The antibody Fv covered a largely acidic surface of diphthamide biosynthesis protein 3, centered on a short helix and the loop after it and flanked by a carboxylate-rich loop and the C-terminal region. Nothing was measured experimentally; all structures and binding outcomes were computational predictions.

Target sequence: MKTFIPTYNDYFEKMEDNKPTEDDEIYYTEVDIKDFVYDDTTQTFTYPCPCGDNFEFFLEDMLNYEETARCPSCSLVVRVIYGDEDIDQYSKYLS

Starting Fv: VH: EVTLKESGPALVKPTQTLTLTCTFSGFFASMRNLQAGWIRQPPGKALEWLANINGKDEKYYNPSLKNRLTISKDTSKNQVVLTMTNMDPVDTATYYCARIGLLNIYVWGQGTMVTVSS VL: DIQMTQSPSSLSASVGDRVTITCLASEDIDIYLAWYQQKPGKAPKLLIYAASNLKSGVPSRFSGSGSGTDYTLTISSLQPEDFATYYCQQSYSTSWTFGGGTKVEIK

The predicted pose of the binder on its target:
């Protein structure tokens, strides 16, 4: 089993400085974007987290080819799976 | 966080070929989906877009320079490479690599200054 | 190529002033416009994408507007850290182009 690089605290800016060495060491799981719920008023995709909150992935993240969704309440992250068809579908929601 | 670092020669003689390397490192450095590009800026002048490469290895070049430019990915080294042929003193500039979003240049490298002179 | 004409090329303003920078595209670019801030000796950074969408972490005093060929960046209350050159850039075509830049100086 690979060791996860520790996340110090959820949602602190200093997490930007603590980067993992391998992608698969930090992900709780991989989730297809089609399994997220999209809310256009916040431009946010959400997926249930084991902690009882939701993983969050923003439209801005998708449009910049990010792959991680974070839970605001715990240290878990998921890898978000999406492709060009998903990007094309959701780019229509830009103001 | 993904970081970008340009490397290459600081000095190039006229007519030589410039090769610049952008190395991606950090939290999320998936070369399979990497969208990258190059932009330059002559001292005291405006930004000029050079080239983009997307996750499908499709390549787009500034039309005024396209016969001189080649962009490629080296997934084994987490690198994107720009080659620019027939360098001239007017090509003296800071060269930036960048992570490219659908609609914008999302993350910029710090840049590397390239001077073209004999 | 789509030409981007940015105006003014420079301006001076006082802290607290409302600053407006314009960018005119030579053809309709359908909100595919981004704004960047560049401080002396530094790489540019993204402020606004798709004409009006504020990049996360950018102060709310920055806003973008426009459609078609006419686009505007507004700083509602200029701060000392807003000394920079600002660039617009179109992503409508596969050949991306920048405006000429607007240097913002504080009086």
């Amino acid at each position: 089993m690979k060791t996860f690089i520790p996340t110090y605290n959820d949602y602190f800016e200093k997490m930007e400085d603590n980067k993992p060495t391998e992608d698969d060491e930090i992900y709780y799981t991989e989730v297809d974007i089609k399994d997220f719920v999209y809310d256009d008023t916040t431009q946010t995709f959400t997926y249930p987290c084991p902690c009882g909150d939701n993983f969050e992935f923003f439209l801005e993240d998708m449009l910049n080819y990010e792959e991680t969704a974070r839970c605001p309440s715990c240290s878990l992250v998921v890898r978000v799976i999406y492709g060009d068809e998903d990007i094309d579908q959701y780019s229509k929601y830009l103001s | 966080e993904v970081t970008l670092k340009e490397s290459g020669p600081a000095l190039v003689k006229p007519t030589q070929t410039l090769t610049l390397t952008c190395t991606f490192s950090g939290f999320f450095a998936s070369m399979r989906n990497l969208q990258a590009g190059w932009i330059r800026q002559p001292p005291g002048k405006a930004l000029e877009w050079l080239a983009n490469i997307n996750g499908k290895d499709e390549k787009y070049y500034n039309p005024s320079l396209k016969n001189r430019l080649t962009i490629s990915k080296d997934t084994s080294k987490n690198q994107v490479v720009l080659t620019m042929t027939n360098m001239d003193p007017v090509d003296t500039a800071t060269y930036y690599c960048a992570r490219i979003g659908l609609l914008n240049i999302y993350v910029w490298g710090q840049g590397t200054m390239v001077t073209v002179s004999s | 190529d789509i030409q981007m004409t940015q105006s003014p090329s420079s301006l001076s303003a006082s802290v607290g002033d409302r600053v407006t920078i314009t960018c005119l595209a030579s053809e309709d670019i359908d909100i595919y416009l981004a704004w960047y801030q560049q401080k002396p000796g530094k790489a540019p950074k993204l402020l606004i994408y798709a004409a009006s969408n504020l990049k996360s972490g950018v102060p709310s005093r920055f806003s973008g507007s426009g459609s078609g060929t006419d686009y505007t960046l507004t700083i509602s209350s200029l701060q000392p850290e807003d000394f920079a050159t600002y660039y617009c850039q179109q992503s409508y075509s596969t050949s991306w182009t920048f405006g000429g830049g607007t240097k913002v100086e504080i009086k």

Numbering ran sequentially along each chain rather than by an antibody scheme, and residues without a chain label belong to the target. Each design was compared with its parent, the best design up to that point.

The first design carried heavy-chain Q35R, replacing a CDR-H1 glutamine that rested against Y65. It was predicted to bind far more loosely than the parent. No reliable pose emerged, though the longer, charged arginine may have fitted poorly beside the tyrosine.

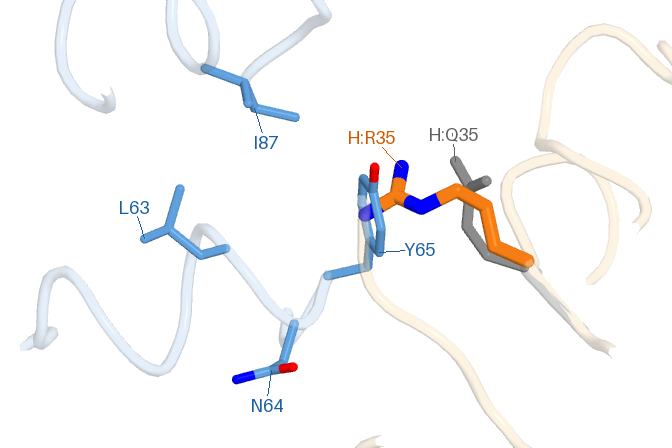
Heavy-chain Q35R overlaid on the parent's pose near Y65, with the old side chain gray, the new one orange and target residues blue. These views use one predicted model apiece and draw its polar contacts as dashes; the description keeps to bonds found in a majority of the models.

Heavy-chain R99Y was paired with light-chain N53Y. The CDR-H3 arginine had hydrogen-bonded to the Y65 backbone and formed a salt bridge with E66, while the CDR-L2 asparagine had hydrogen-bonded to S95. Per the model, the pair probably impaired recognition. The new contacts were uncertain, and either substitution could have cost polar interactions.

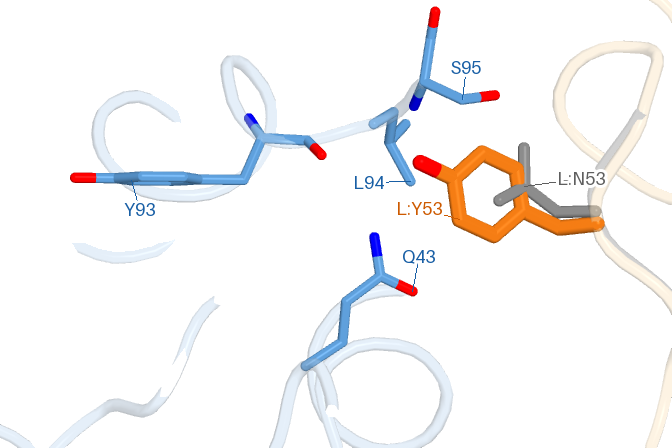
Light-chain N53Y overlaid near L94 and S95.

Heavy-chain R99F replaced the same arginine, alongside heavy-chain Y106E at a CDR-H3 tyrosine that lay against N64. The computed effect was unfavorable. No dependable structure resulted, but removing a positive charge and adding a negative one plausibly suited this acidic surface poorly.

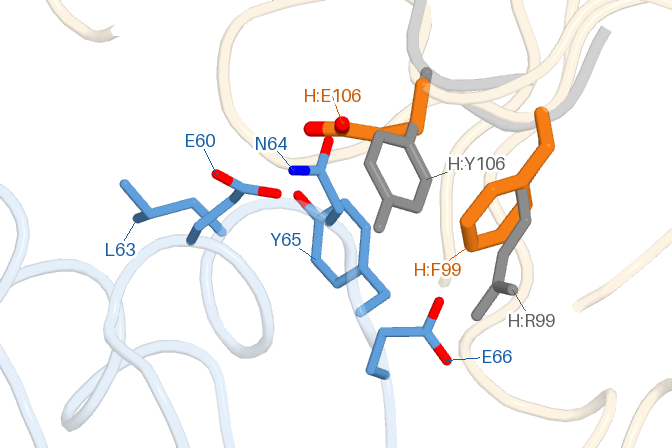
Heavy-chain R99F and Y106E overlaid near N64, Y65 and E66.

Heavy-chain S30T and Y106F altered a CDR-H1 serine that grazed E67 and the tyrosine against N64. Predicted binding was far looser than the parent's. Only a methyl group had been added and a hydroxyl removed, and without a trustworthy pose the large loss went unexplained.

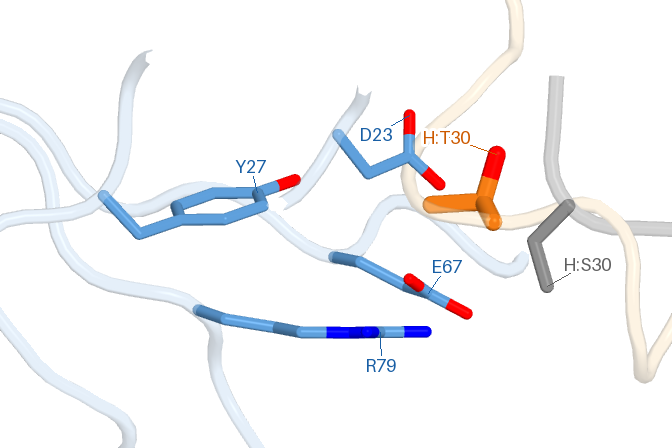
Heavy-chain S30T overlaid near Y27 and E67.

Heavy-chain L102K came with light-chain K55R. The CDR-H3 leucine had packed against L63 and shared a backbone hydrogen bond with it; the CDR-L2 lysine had only brushed E60. In the model, the pair greatly enhanced recognition, and both substitutions were carried forward. Heavy-chain K102 kept the backbone bond, lay along L63, Y65 and I87, and formed a salt bridge with D88. Lysine likely suited the site because its methylenes could cover nonpolar surface while its amine reached a carboxylate. Light-chain R55 remained marginal to E60, although neither substitution was tested alone. The pose also shifted: heavy-chain R32 gained a salt bridge with E67, light-chain I31 met L94, and light-chain S56 lost a hydrogen bond to E60.

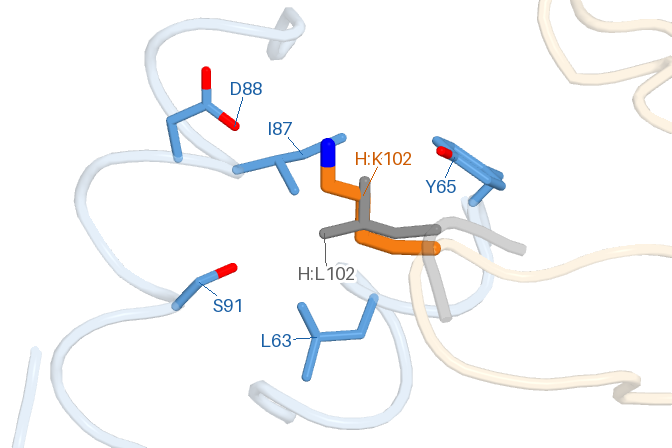
Heavy-chain L102K among L63, Y65, I87 and D88.

On this parent, heavy-chain F27Q and light-chain A50Y replaced a CDR-H1 phenylalanine that skimmed D23 and a CDR-L2 alanine seated against L94. The prediction was strongly unfavorable. The complex could not be placed with confidence; one possibility was that tyrosine overfilled the alanine's space.

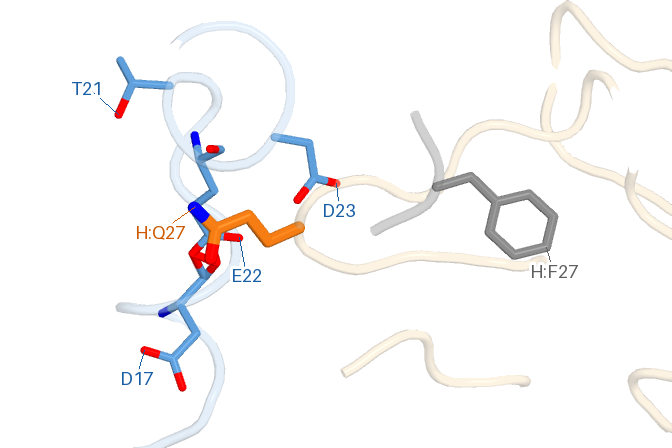
Heavy-chain F27Q overlaid near E22 and D23.

Heavy-chain R99G removed the side chain that now hydrogen-bonded to the N64 backbone and paired with E66. The design was expected to bind far more loosely than the parent. Glycine made no lasting contact, the pose moved, and a new salt bridge from light-chain R55 to E60 did not compensate. This single substitution suggested that arginine's reach and charge anchored CDR-H3, though added loop flexibility may also have mattered.

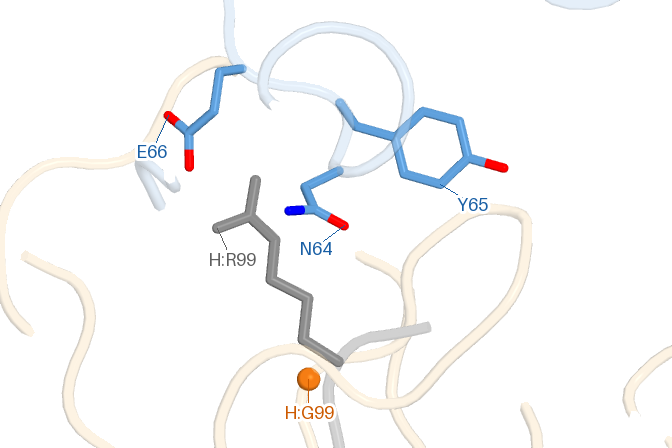
Heavy-chain R99G beside N64, Y65 and E66.

Heavy-chain A29K and R99W changed a CDR-H1 alanine with no persistent target contact and that same arginine. Modelled recognition was severely impaired. No pose was well defined, and the lysine's role was unknown, but the result agreed with every other replacement of the arginine.

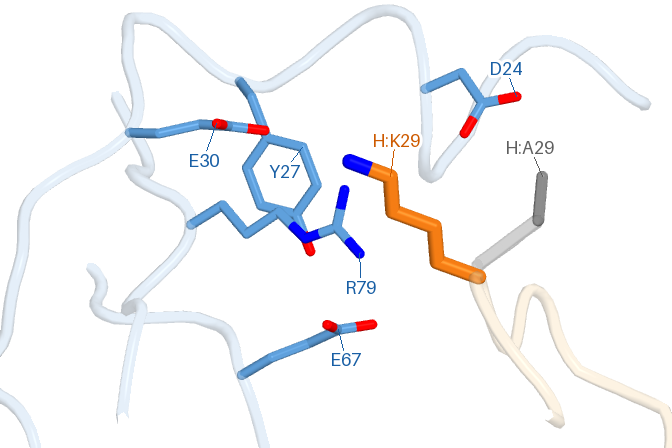
Heavy-chain A29K overlaid near D24, Y27 and E67.

Heavy-chain F28P, at a CDR-H1 ring resting on Y27, was combined with light-chain R55E, at the fringe of E60. The computed effect was highly unfavorable. The geometry remained unresolved; proline may have distorted the loop and sacrificed packing, or glutamate may have been repelled by E60.

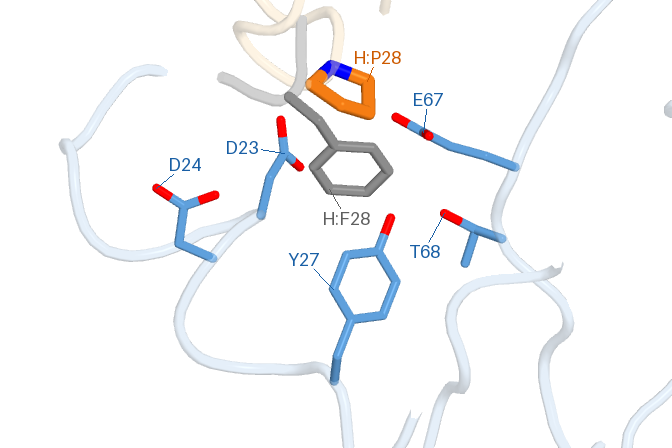
Heavy-chain F28P overlaid near Y27 and T68.

Heavy-chain F27N and I100N replaced hydrophobic residues in faint contact with D23 and Y65, respectively. The design was predicted to bind more tightly and became the parent. Heavy-chain N27 settled against E22, heavy-chain N100 in CDR-H3 only grazed N64 and Y65, and heavy-chain S30 gained a hydrogen bond to E67. A small amide probably matched the acidic loop better than a phenyl ring, but the two contributions could not be separated.

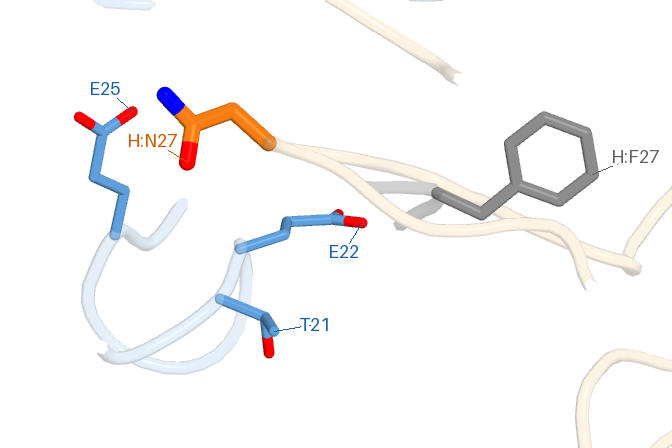
Heavy-chain F27N near T21, E22 and E25, with the earlier binder overlaid on the new pose.

Heavy-chain L103F enlarged a CDR-H3 leucine that had scarcely reached L94. Per the model, it probably enhanced recognition, and it was retained. The phenylalanine packed against both L63 and L94, apparently spanning a nonpolar patch too wide for leucine. The gain came despite loss of the heavy-chain S30 bond to E67 and of heavy-chain K102 packing against Y65.

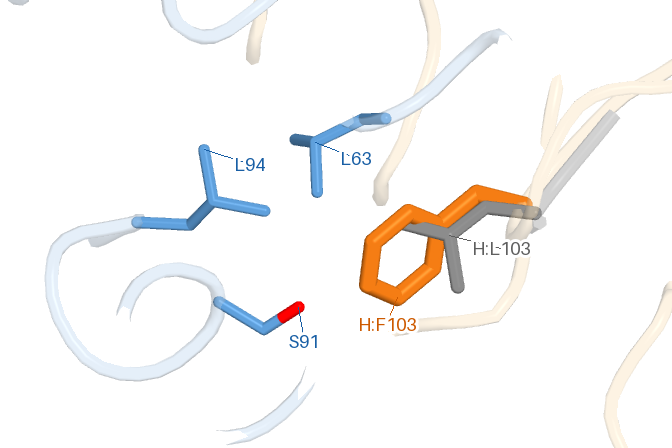
Heavy-chain L103F near L63 and L94, with the earlier binder overlaid on the new pose.

Heavy-chain Y106N shortened the tyrosine, which by now lay across N64 and E66. The predicted effect was unfavorable. Asparagine touched and hydrogen-bonded to N64 but did not reach E66. Heavy-chain N104 lost its own bond to N64, heavy-chain N27 lost one to the E22 backbone, and heavy-chain F28 left T68. The new hydrogen bond thus seemed to replace an existing one while giving up the ring's broader coverage.

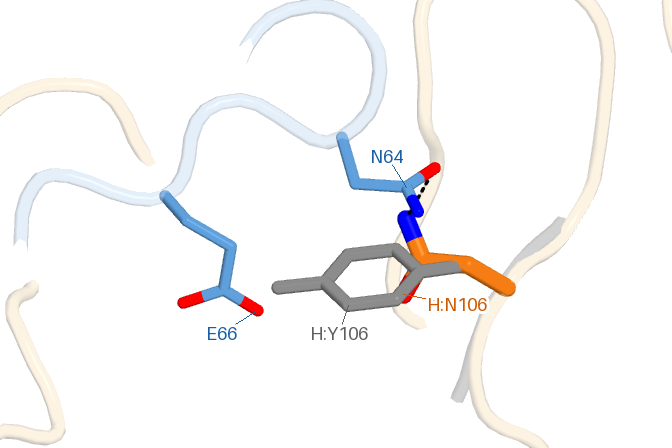
Heavy-chain Y106N beside N64 and E66.

Heavy-chain S30F and N104Q changed the serine at the edge of E67 and the CDR-H3 asparagine hydrogen-bonded to N64. Computed binding was far looser than the parent's. Glutamine preserved that bond, whereas phenylalanine found no stable partner. Heavy-chain M31 gained packing against E66 and E67, but heavy-chain N27 lost its bond to the E22 backbone and heavy-chain F28 lost I26. A rearranged CDR-H1 was a plausible cause, although either substitution could have been responsible.

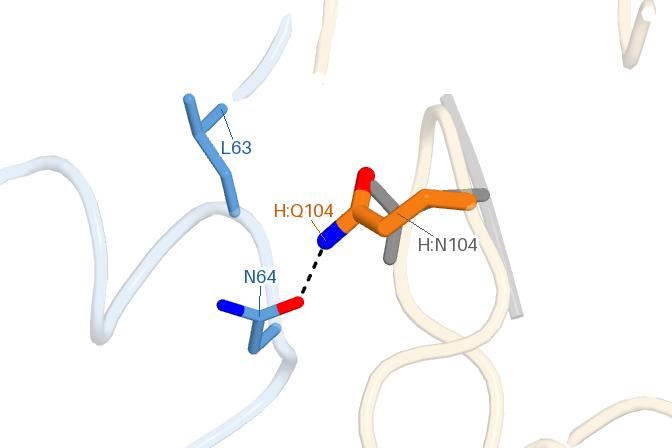
Heavy-chain N104Q beside L63 and N64.

Heavy-chain G101P and light-chain Y49D replaced a CDR-H3 glycine lightly touching L63, N64 and Y65 and a framework tyrosine lying against E60. The model indicated greatly impaired recognition and gave no convincing pose. Proline may have strained the loop, and aspartate would have brought negative charge toward E60.

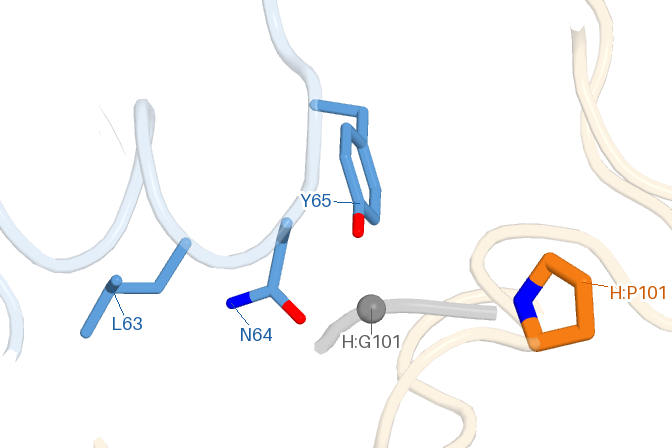
Heavy-chain G101P overlaid near L63, N64 and Y65.

Heavy-chain F28M exchanged a ring now nestled among E25, I26, Y27, T68 and V77. It had essentially no predicted effect, and the parent was kept. Methionine retained E25, I26 and Y27 but not T68 or V77, suggesting that a flexible hydrophobic side chain supplied enough packing.

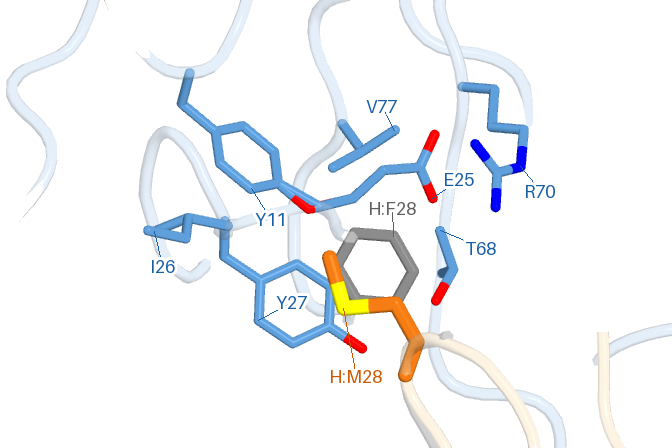
Heavy-chain F28M among E25, I26, Y27, T68 and V77.

Heavy-chain Y106N, at the tyrosine covering N64 and E66, recurred with light-chain L54I, at a CDR-L2 leucine that brushed E60. This design was expected to bind more loosely than the parent. In a shifted pose, asparagine again bonded to N64, and isoleucine made no sustained contact. The hydrogen bonds from heavy-chain N27 and N104 were again lost, consistent with the effect of replacing the tyrosine alone.

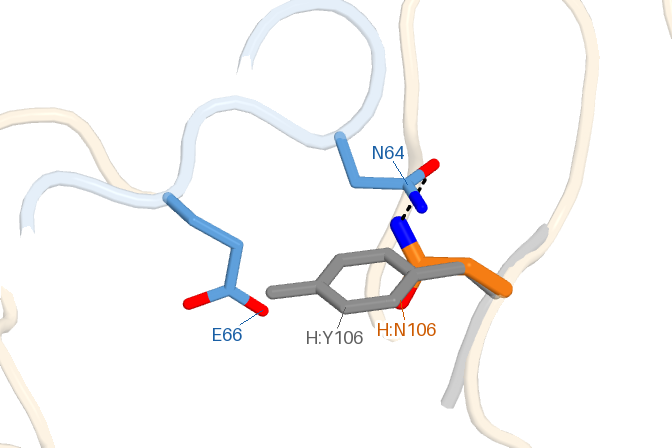
Heavy-chain Y106N, from the paired substitution, beside N64 and E66.

The best design overall carried heavy-chain F27N, I100N, L102K and L103F with light-chain K55R. It had a confidently modelled interface and was predicted to bind far better than the start.

Final Fv: VH: EVTLKESGPALVKPTQTLTLTCTFSGNFASMRNLQAGWIRQPPGKALEWLANINGKDEKYYNPSLKNRLTISKDTSKNQVVLTMTNMDPVDTATYYCARNGKFNIYVWGQGTMVTVSS VL: DIQMTQSPSSLSASVGDRVTITCLASEDIDIYLAWYQQKPGKAPKLLIYAASNLRSGVPSRFSGSGSGTDYTLTISSLQPEDFATYYCQQSYSTSWTFGGGTKVEIK

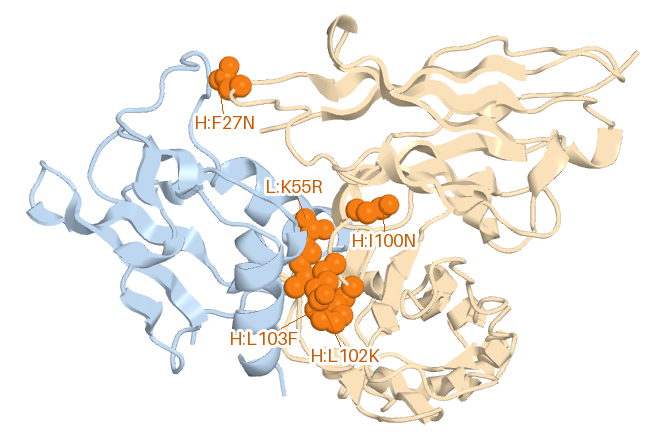
The final complex, with the target pale blue, the binder pale orange and side chains differing from the start as orange spheres.

Overall, the predictions favored a CDR-H3 that gripped L63 through E66. On the heavy chain, this meant arginine at 99 to bond to the target backbone, lysine at 102 to cross I87 and reach D88, phenylalanine at 103 to bridge L63 and L94, and asparagine at 104 and tyrosine at 106 to engage N64. In CDR-H1, they favored a small polar residue at 27, seen only together with asparagine at 100, and a sizable hydrophobic one at 28. Salt bridges from heavy-chain R32 to E67 and heavy-chain K56 to D84 surrounded this core, along with light-chain Y49 against E60 and light-chain framework contacts with Y8, Y11 and F12.

The predictions disfavored replacing heavy-chain R99 or Y106 and placing arginine at heavy-chain position 35. Less certainly, because the evidence came from paired substitutions, they argued against prolines in the contacting loops, larger residues at heavy-chain 30 or light-chain 50, and new carboxylates facing this acidic target.